Mutating a nanobody against an Amycolatopsis PE family protein

The target, a PE family protein from Amycolatopsis: MNASAPDDVRALLARLHTQLRLLIPALTITEGGRQAEVLLARLRESTNEAARTLSAVEPIVLAAIEEALRHAVAREHDEARTELLNAYHRLSVLIHREPRREEAAHERTRRWSISDTHPRADTG

The starting nanobody, numbered sequentially along its chain: EVQLVESGGGLVQTGDSLRLSCAASGSISSVPLWAWFRQAPGKQRELVARVGSFFEPYYADFAKVRFTISRDTAKQTVYLQMSSLRPEDTAVYYCAVFFSSYDYWGQGTQVTVSS

All structures here are computed, and each mutation's effect is inferred from the predicted interface rather than measured.

The first candidate is P32L+R50W+G52N+S100D. In the starting design, our baseline, P32 of CDR1 rests on target A63 and E67. In CDR2, R50 hydrogen-bonds to target S55 and lies against L62, while G52 grazes target E66. S100 of CDR3 touches target A64 and hydrogen-bonds to E83. The mutations are predicted to lower affinity sharply, and no reliable pose emerges. An aspartate facing target E83 could be repelled, but any of these changes might be responsible.

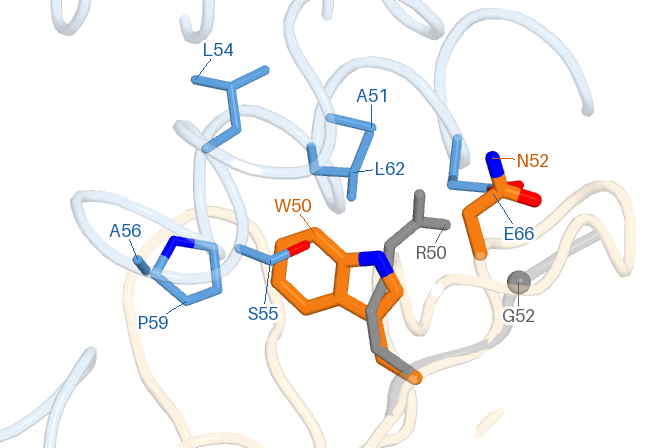
R50W and G52N on the baseline pose near target S55, L62 and E66, with old side chains gray, new ones orange and target residues blue. Each close-up shows one of several predicted models, with close polar atoms joined by dashes; the discussion ignores those that don't recur across predictions.

Next comes P32A+R50I+G52N+D103E, revisiting three of those sites and adding CDR3's D103, which has no steady contact. The predicted outcome is a steep decline, again without a dependable pose. Isoleucine, like tryptophan, lacks arginine's charge, and asparagine may crowd a spot suited to glycine, though neither idea is tested alone.

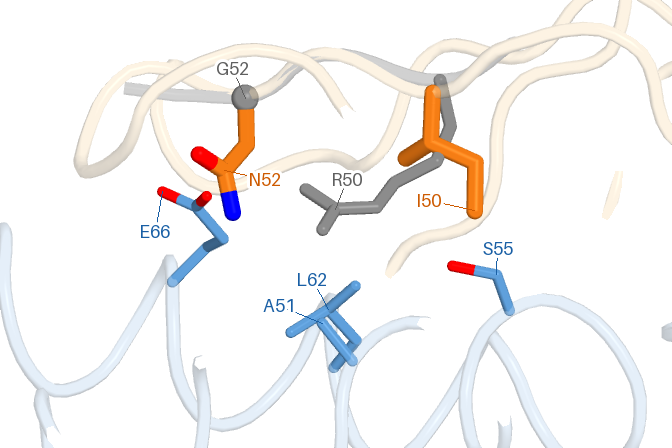
R50I and G52N on the baseline pose, with target S55, L62 and E66.

In L33H+S53G+F98H+S101R, L33 of CDR1 starts against target P59, L62 and A63, and F98 of CDR3 against target P59. The S53 backbone hydrogen-bonds to target E66, and S101 brushes target R90. The modelled complex is likely far looser than the baseline's, and its geometry is uncertain. Two polar histidines may be poor partners for this nonpolar stretch of helix.

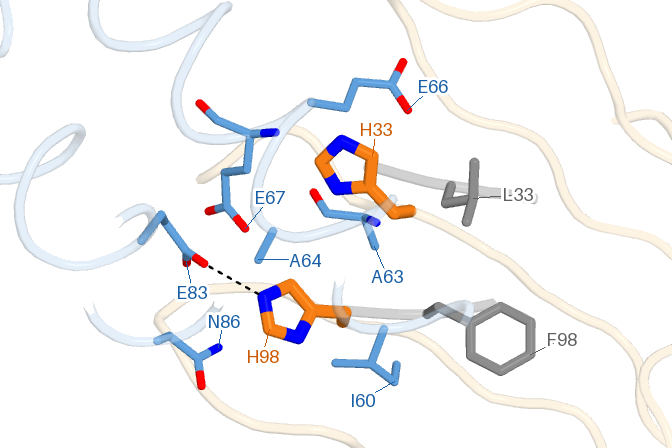
F98H and L33H near target I60, A63 and E66.

F55N+F98Y+S100N alters F98 and S100 again, along with F55 of CDR2, whose ring lies among target R44, T47, N48, L62, I65, E66 and L69. The prediction is that this leaves the binder holding much less tightly, with no trustworthy placement. I suspect the loss of F55, since a small polar amide cannot cover the same surface, but the other mutations may contribute.

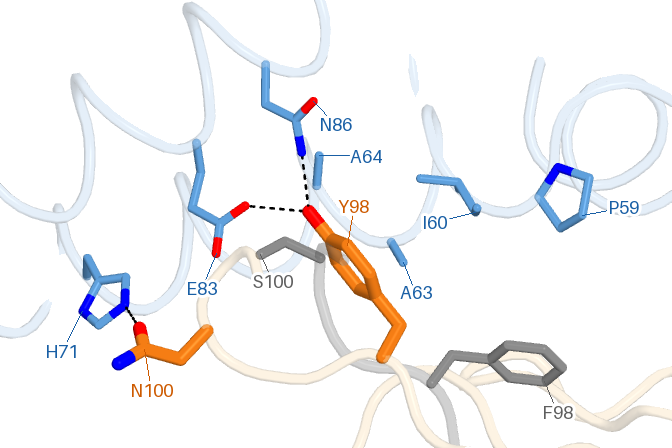
F98Y and S100N near target P59, A64 and E83.

R50F+Y58K+S100I+S101L replaces R50, both CDR3 serines and Y58, a CDR2 residue leaning on target R52. Against the baseline, computed affinity falls a long way, and the pose is unresolved. Lysine would put positive charge beside target R52, while the hydrophobic replacements give up side-chain hydrogen bonds to target S55 and E83. Either could plausibly hurt.

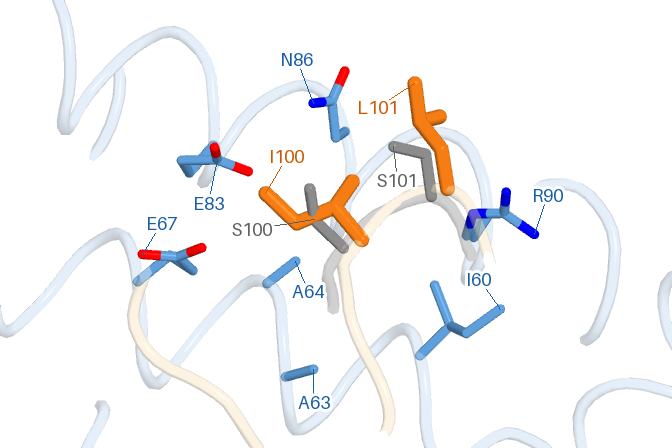
S100I and S101L on the baseline pose, with target A64, E83 and R90.

A single change is made to the binder, V31T, at a CDR1 valine with no consistent target contact. The predicted outcome is an improvement, and this becomes the baseline. Threonine is about the size of valine but carries a hydroxyl, and T31 now hydrogen-bonds to target R70 and nestles against it, which probably explains the gain. The pose also shifts. The F55 backbone bonds to target E66 and F98 reaches target I60, while contacts from P32 to target E67, F54 to V73 and F55 to I65 lapse.

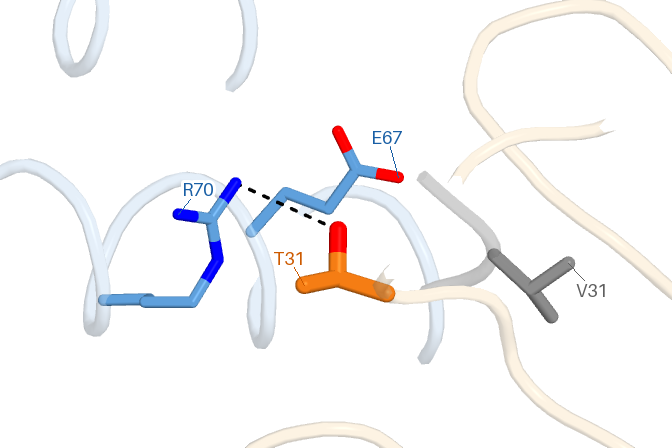
V31T with target E67 and R70.

G52P+F54Y+Y104H changes the glycine beside target E66, the non-contacting Y104 of CDR3, and F54 of CDR2, which touches target R44, E66 and L69 and bonds to E66 through its backbone. The complex is expected to be much looser than the baseline's. P52 meets target L62, Y54 keeps the backbone bond but leaves target R44, and H104 stays clear. As the pose moves, R50 loses target L62, F98 loses target I60, and F55 loses its backbone bond. Proline's rigid ring may distort CDR2 where glycine let it fit.

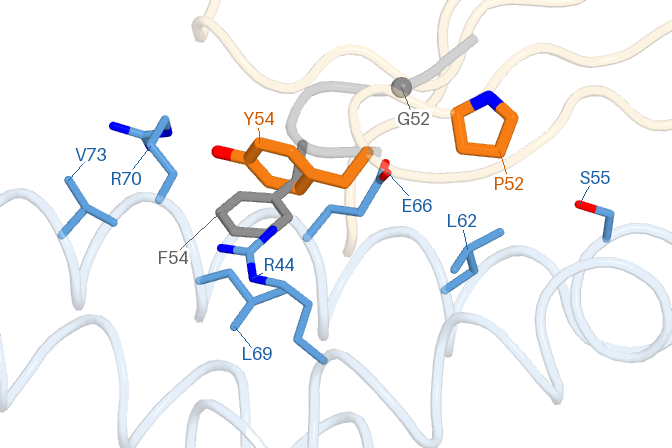
F54Y and G52P near target R44, L62, E66 and L69.

T31S+S53Y+F54K+Y58S replaces T31, the partner of target R70, and S53, now only skimming target E66 and E67. It also removes the rings of F54 and Y58 from target L69 and R52, respectively. Probably the binder holds far less tightly, and the prediction settles on no convincing pose. Lysine and serine offer less nonpolar surface than those rings, and tyrosine may be too bulky at 53, but the effects cannot be separated.

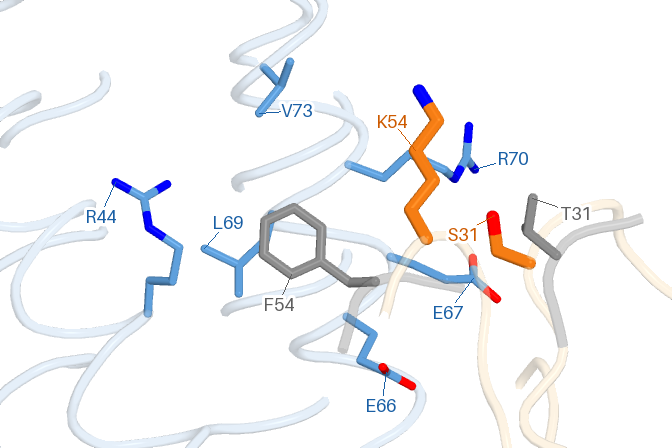
F54K and T31S on the baseline pose, with target E66, L69 and R70.

T31S+S53G+Y104E trims the side chains facing target R70, E66 and E67, and puts an acid at a position without contacts. Relative to the baseline, predicted affinity drops steeply. In the shifted pose, S31 only grazes target E66 and R70, and its hydrogen bond is gone. G53 gains a backbone bond to target E66 as F55 loses one, and E104 makes no lasting contact. A hydroxyl alone may be insufficient at 31, with threonine's methyl helping to position it.

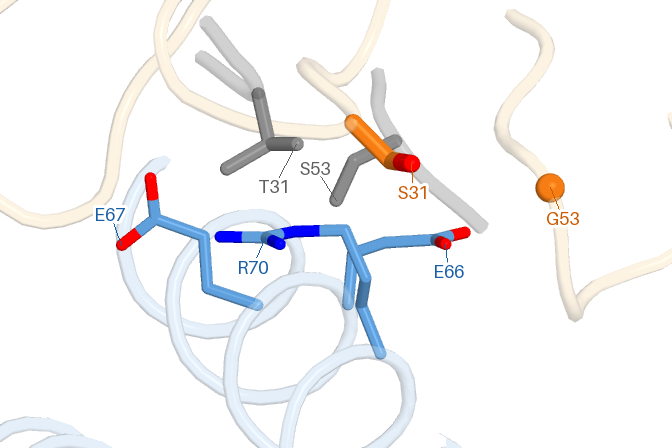
T31S and S53G with target E66, E67 and R70.

The next change is Y58I alone, at the tyrosine resting on target R52. The computed outcome is essentially no change, so the baseline stays. I58 contacts both target A51 and R52, suggesting that an aliphatic side chain can stand in for the ring. Elsewhere, salt bridges form from R50 to target E66 and from framework D61 to target R52, and D103 meets target I60. L33 lets go of target P59 and F55 of target L62, so gains and losses may cancel.

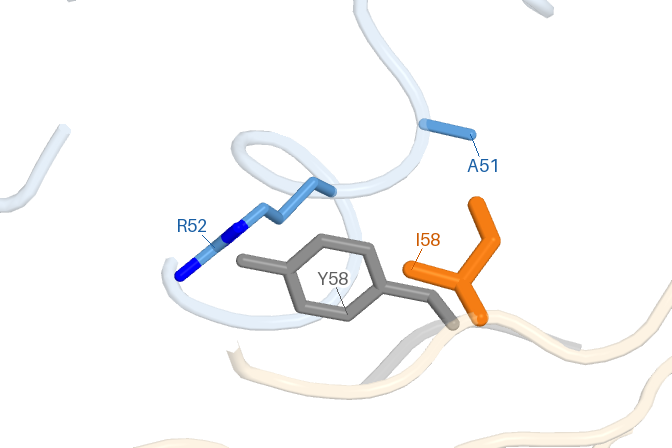
Y58I with target A51 and R52.

G52N+Y58Q+Y102L+Y104K involves the same tyrosine, the glycine near target E66, and two CDR3 tyrosines, of which only Y102 brushes the target, at I60. The predicted complex is likely much looser than the baseline's, with no credible pose. Every candidate replacing G52 has fared badly, hinting at limited room or a backbone shape that favors glycine, although other mutations always came along.

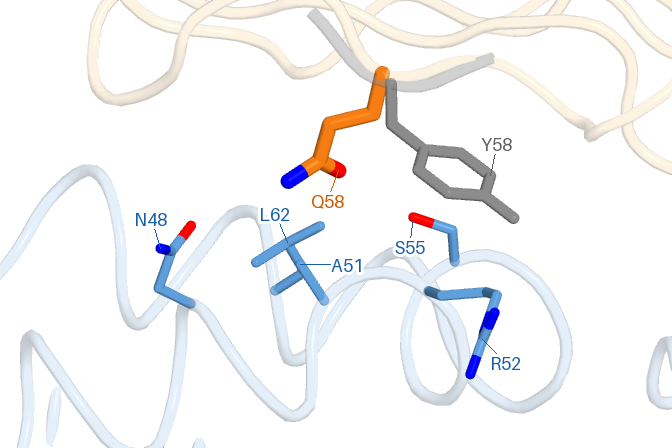
Y58Q on the baseline pose, with target A51, R52 and S55.

F54V+Y58I+S101G+Y102R replaces F54, on target R44, E66 and L69, and Y58, on target R52, plus two CDR3 residues at the edge of target I60. This probably leaves the binder holding more tightly, by the prediction, and all four mutations enter the baseline. V54 retains the backbone bond and touches target E66, L69 and R70, while I58 covers target A51 and R52. G101 and R102 remain peripheral. The pose adjusts so that R50 forms a salt bridge with target E66, and the Y59 and S100 backbones bond to target R52 and E67, respectively, though S100 releases target E83. Since Y58I alone was neutral, the gain presumably needs at least one of the others. Perhaps compact valine lets CDR2 seat better.

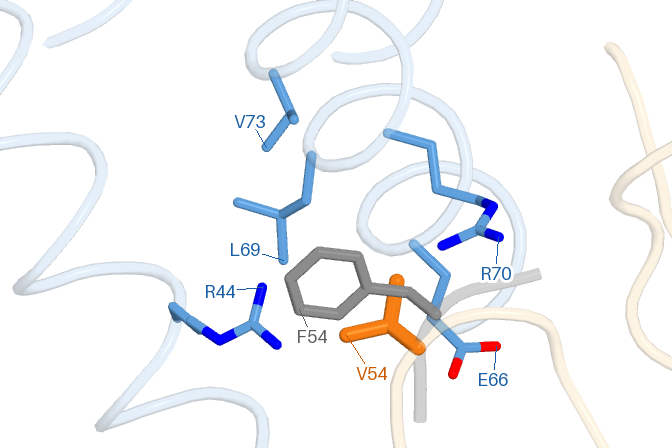
F54V near target E66, L69 and R70.

In L33I+F55K+Y59H, L33 begins against target L62 and A63, and Y59 has its backbone bond to target R52. F55 spans target R44, T47, N48, L62, E66 and L69. Compared with the baseline, the mutations are predicted to cut affinity severely, leaving no reliable pose. Lysine would trade a broad ring for a positive charge near target R44. Together with the earlier F55N candidate, this suggests that the site wants a large hydrophobic group.

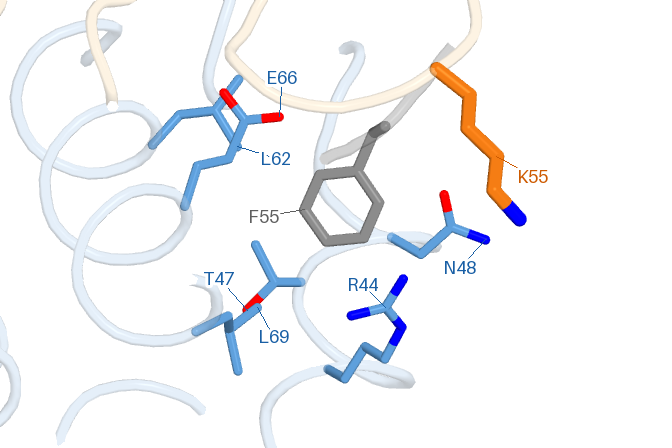
F55K on the baseline pose, with target R44, N48, L62 and L69.

Then comes I58Q+G101L+R102E, changing the isoleucine on target A51 and R52 and two residues that skirt target I60. The predicted outcome is a decline. Q58 keeps target A51 but not R52, L101 settles on target I60 and N86, and E102 has no stable partner. The pose shifts, and T31 replaces S29 and S100 in bonding to target E67, while D61 pairs with target R52. Poorer packing at 58 may matter, as may an acid at 102 replacing a base near a fairly acidic surface.

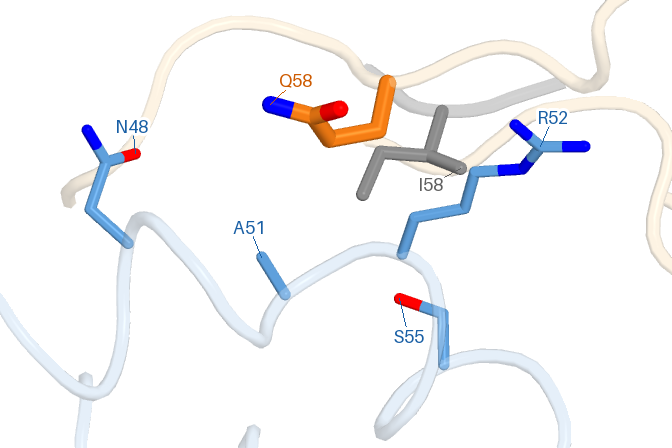
I58Q with target A51, R52 and S55.

F99Y+S100G+D103N is confined to CDR3, where F99 just reaches target E67, the S100 backbone bonds to it, and D103 grazes target I60. The modelled complex is likely looser than the baseline's. Y99 loses contact, G100 only brushes target E83 and N86, and N103 stays marginal. With the shift in pose, D61 pairs with target R52, but S29 loses its bond to target E67 and R50 its bond to target S55. Glycine may make the loop too flexible, though the contacts give no clear explanation.

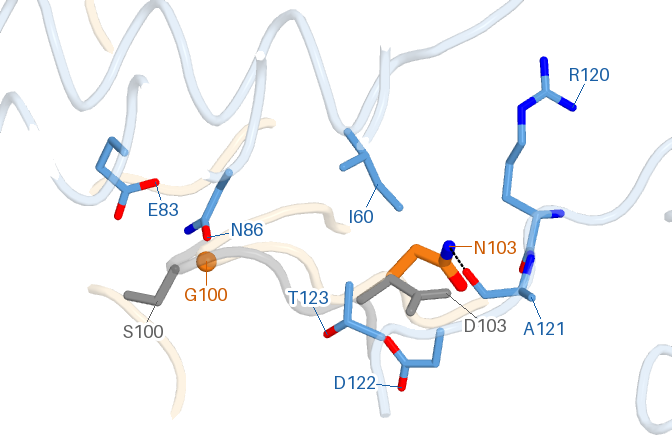
D103N and S100G near target I60, E83 and N86.

L33A+E56P+S100R shortens the leucine on target L62 and A63, changes the non-contacting E56 of CDR2, and replaces the serine whose backbone bonds to target E67. The binder is predicted to hold more tightly, and these mutations are kept. The new residues touch little: A33 skims target A63 and E66, R100 skims target E83 and N86, and P56 stays clear. The pose shifts, however, so that T31 and S53 hydrogen-bond to target E67 and the S53 backbone bonds to target E66. The S29 and R50 bonds lost in the previous candidate disappear here too, so neither looks essential, and V54 leaves target L69. Alanine may make room, proline may stiffen CDR2, and swapping an acid out and a base in may suit the target's glutamates, but none can be credited alone.

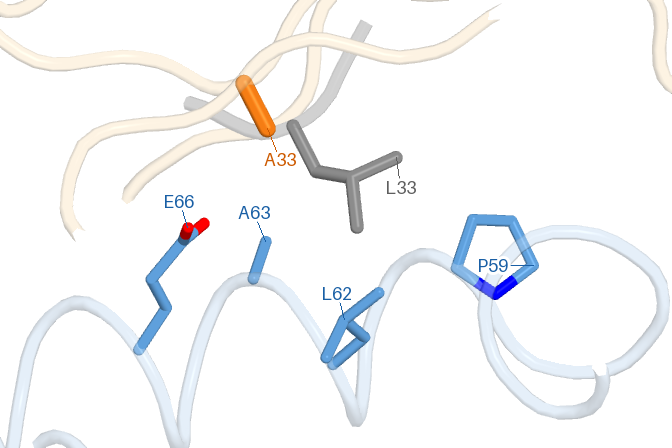
L33A near target L62, A63 and E66.

That design is the best overall, with a confidently modelled interface and predicted binding far better than the start's. It carries V31T+L33A+F54V+E56P+Y58I+S100R+S101G+Y102R.

Its sequence is: EVQLVESGGGLVQTGDSLRLSCAASGSISSTPAWAWFRQAPGKQRELVARVGSVFPPIYADFAKVRFTISRDTAKQTVYLQMSSLRPEDTAVYYCAVFFRGRDYWGQGTQVTVSS

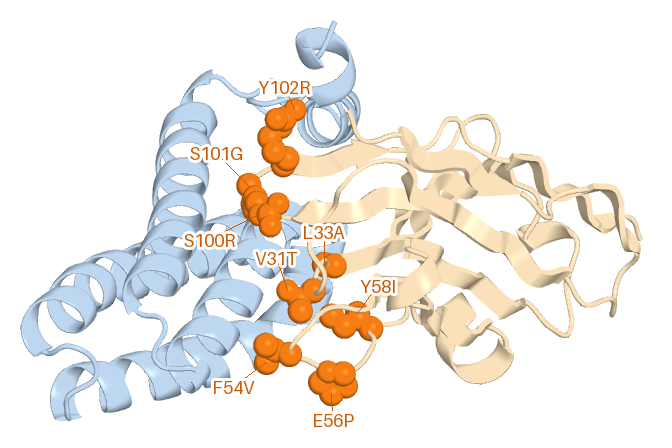
The whole final complex, with the target pale blue, the binder pale orange and side chains that differ from the start as orange spheres.

The predictions favor a binder that meets the target's helical face with polar partners around E66, E67 and R70, and nonpolar side chains alongside. Threonine at binder position 31, the only gain isolated by a single mutation, bonds to target R70 and E67. Target E66 takes a salt bridge from R50 and backbone bonds from binder residues 53 to 55, while the S53 side chain serves target E67. F55 supplies a broad ring for target T47, N48, L62 and L69, and F98 covers target P59 and I60. Compact hydrophobic residues suffice at binder positions 54 and 58. In the framework, L47 rests on target S55 and A56, and D61 pairs with target R52, although the binder's K64 puts a like charge nearby.

The same predictions argue against polar or charged replacements for F55, hydrophobic replacements for R50, larger residues at G52, serine at 31, and lysine, serine or glutamine at 58. These cautions all come from combined mutations, so each is provisional. Extra contacts alone do not ensure better predicted binding, and the favored designs are those that keep CDR1 and CDR2 seated around target E66 and R70.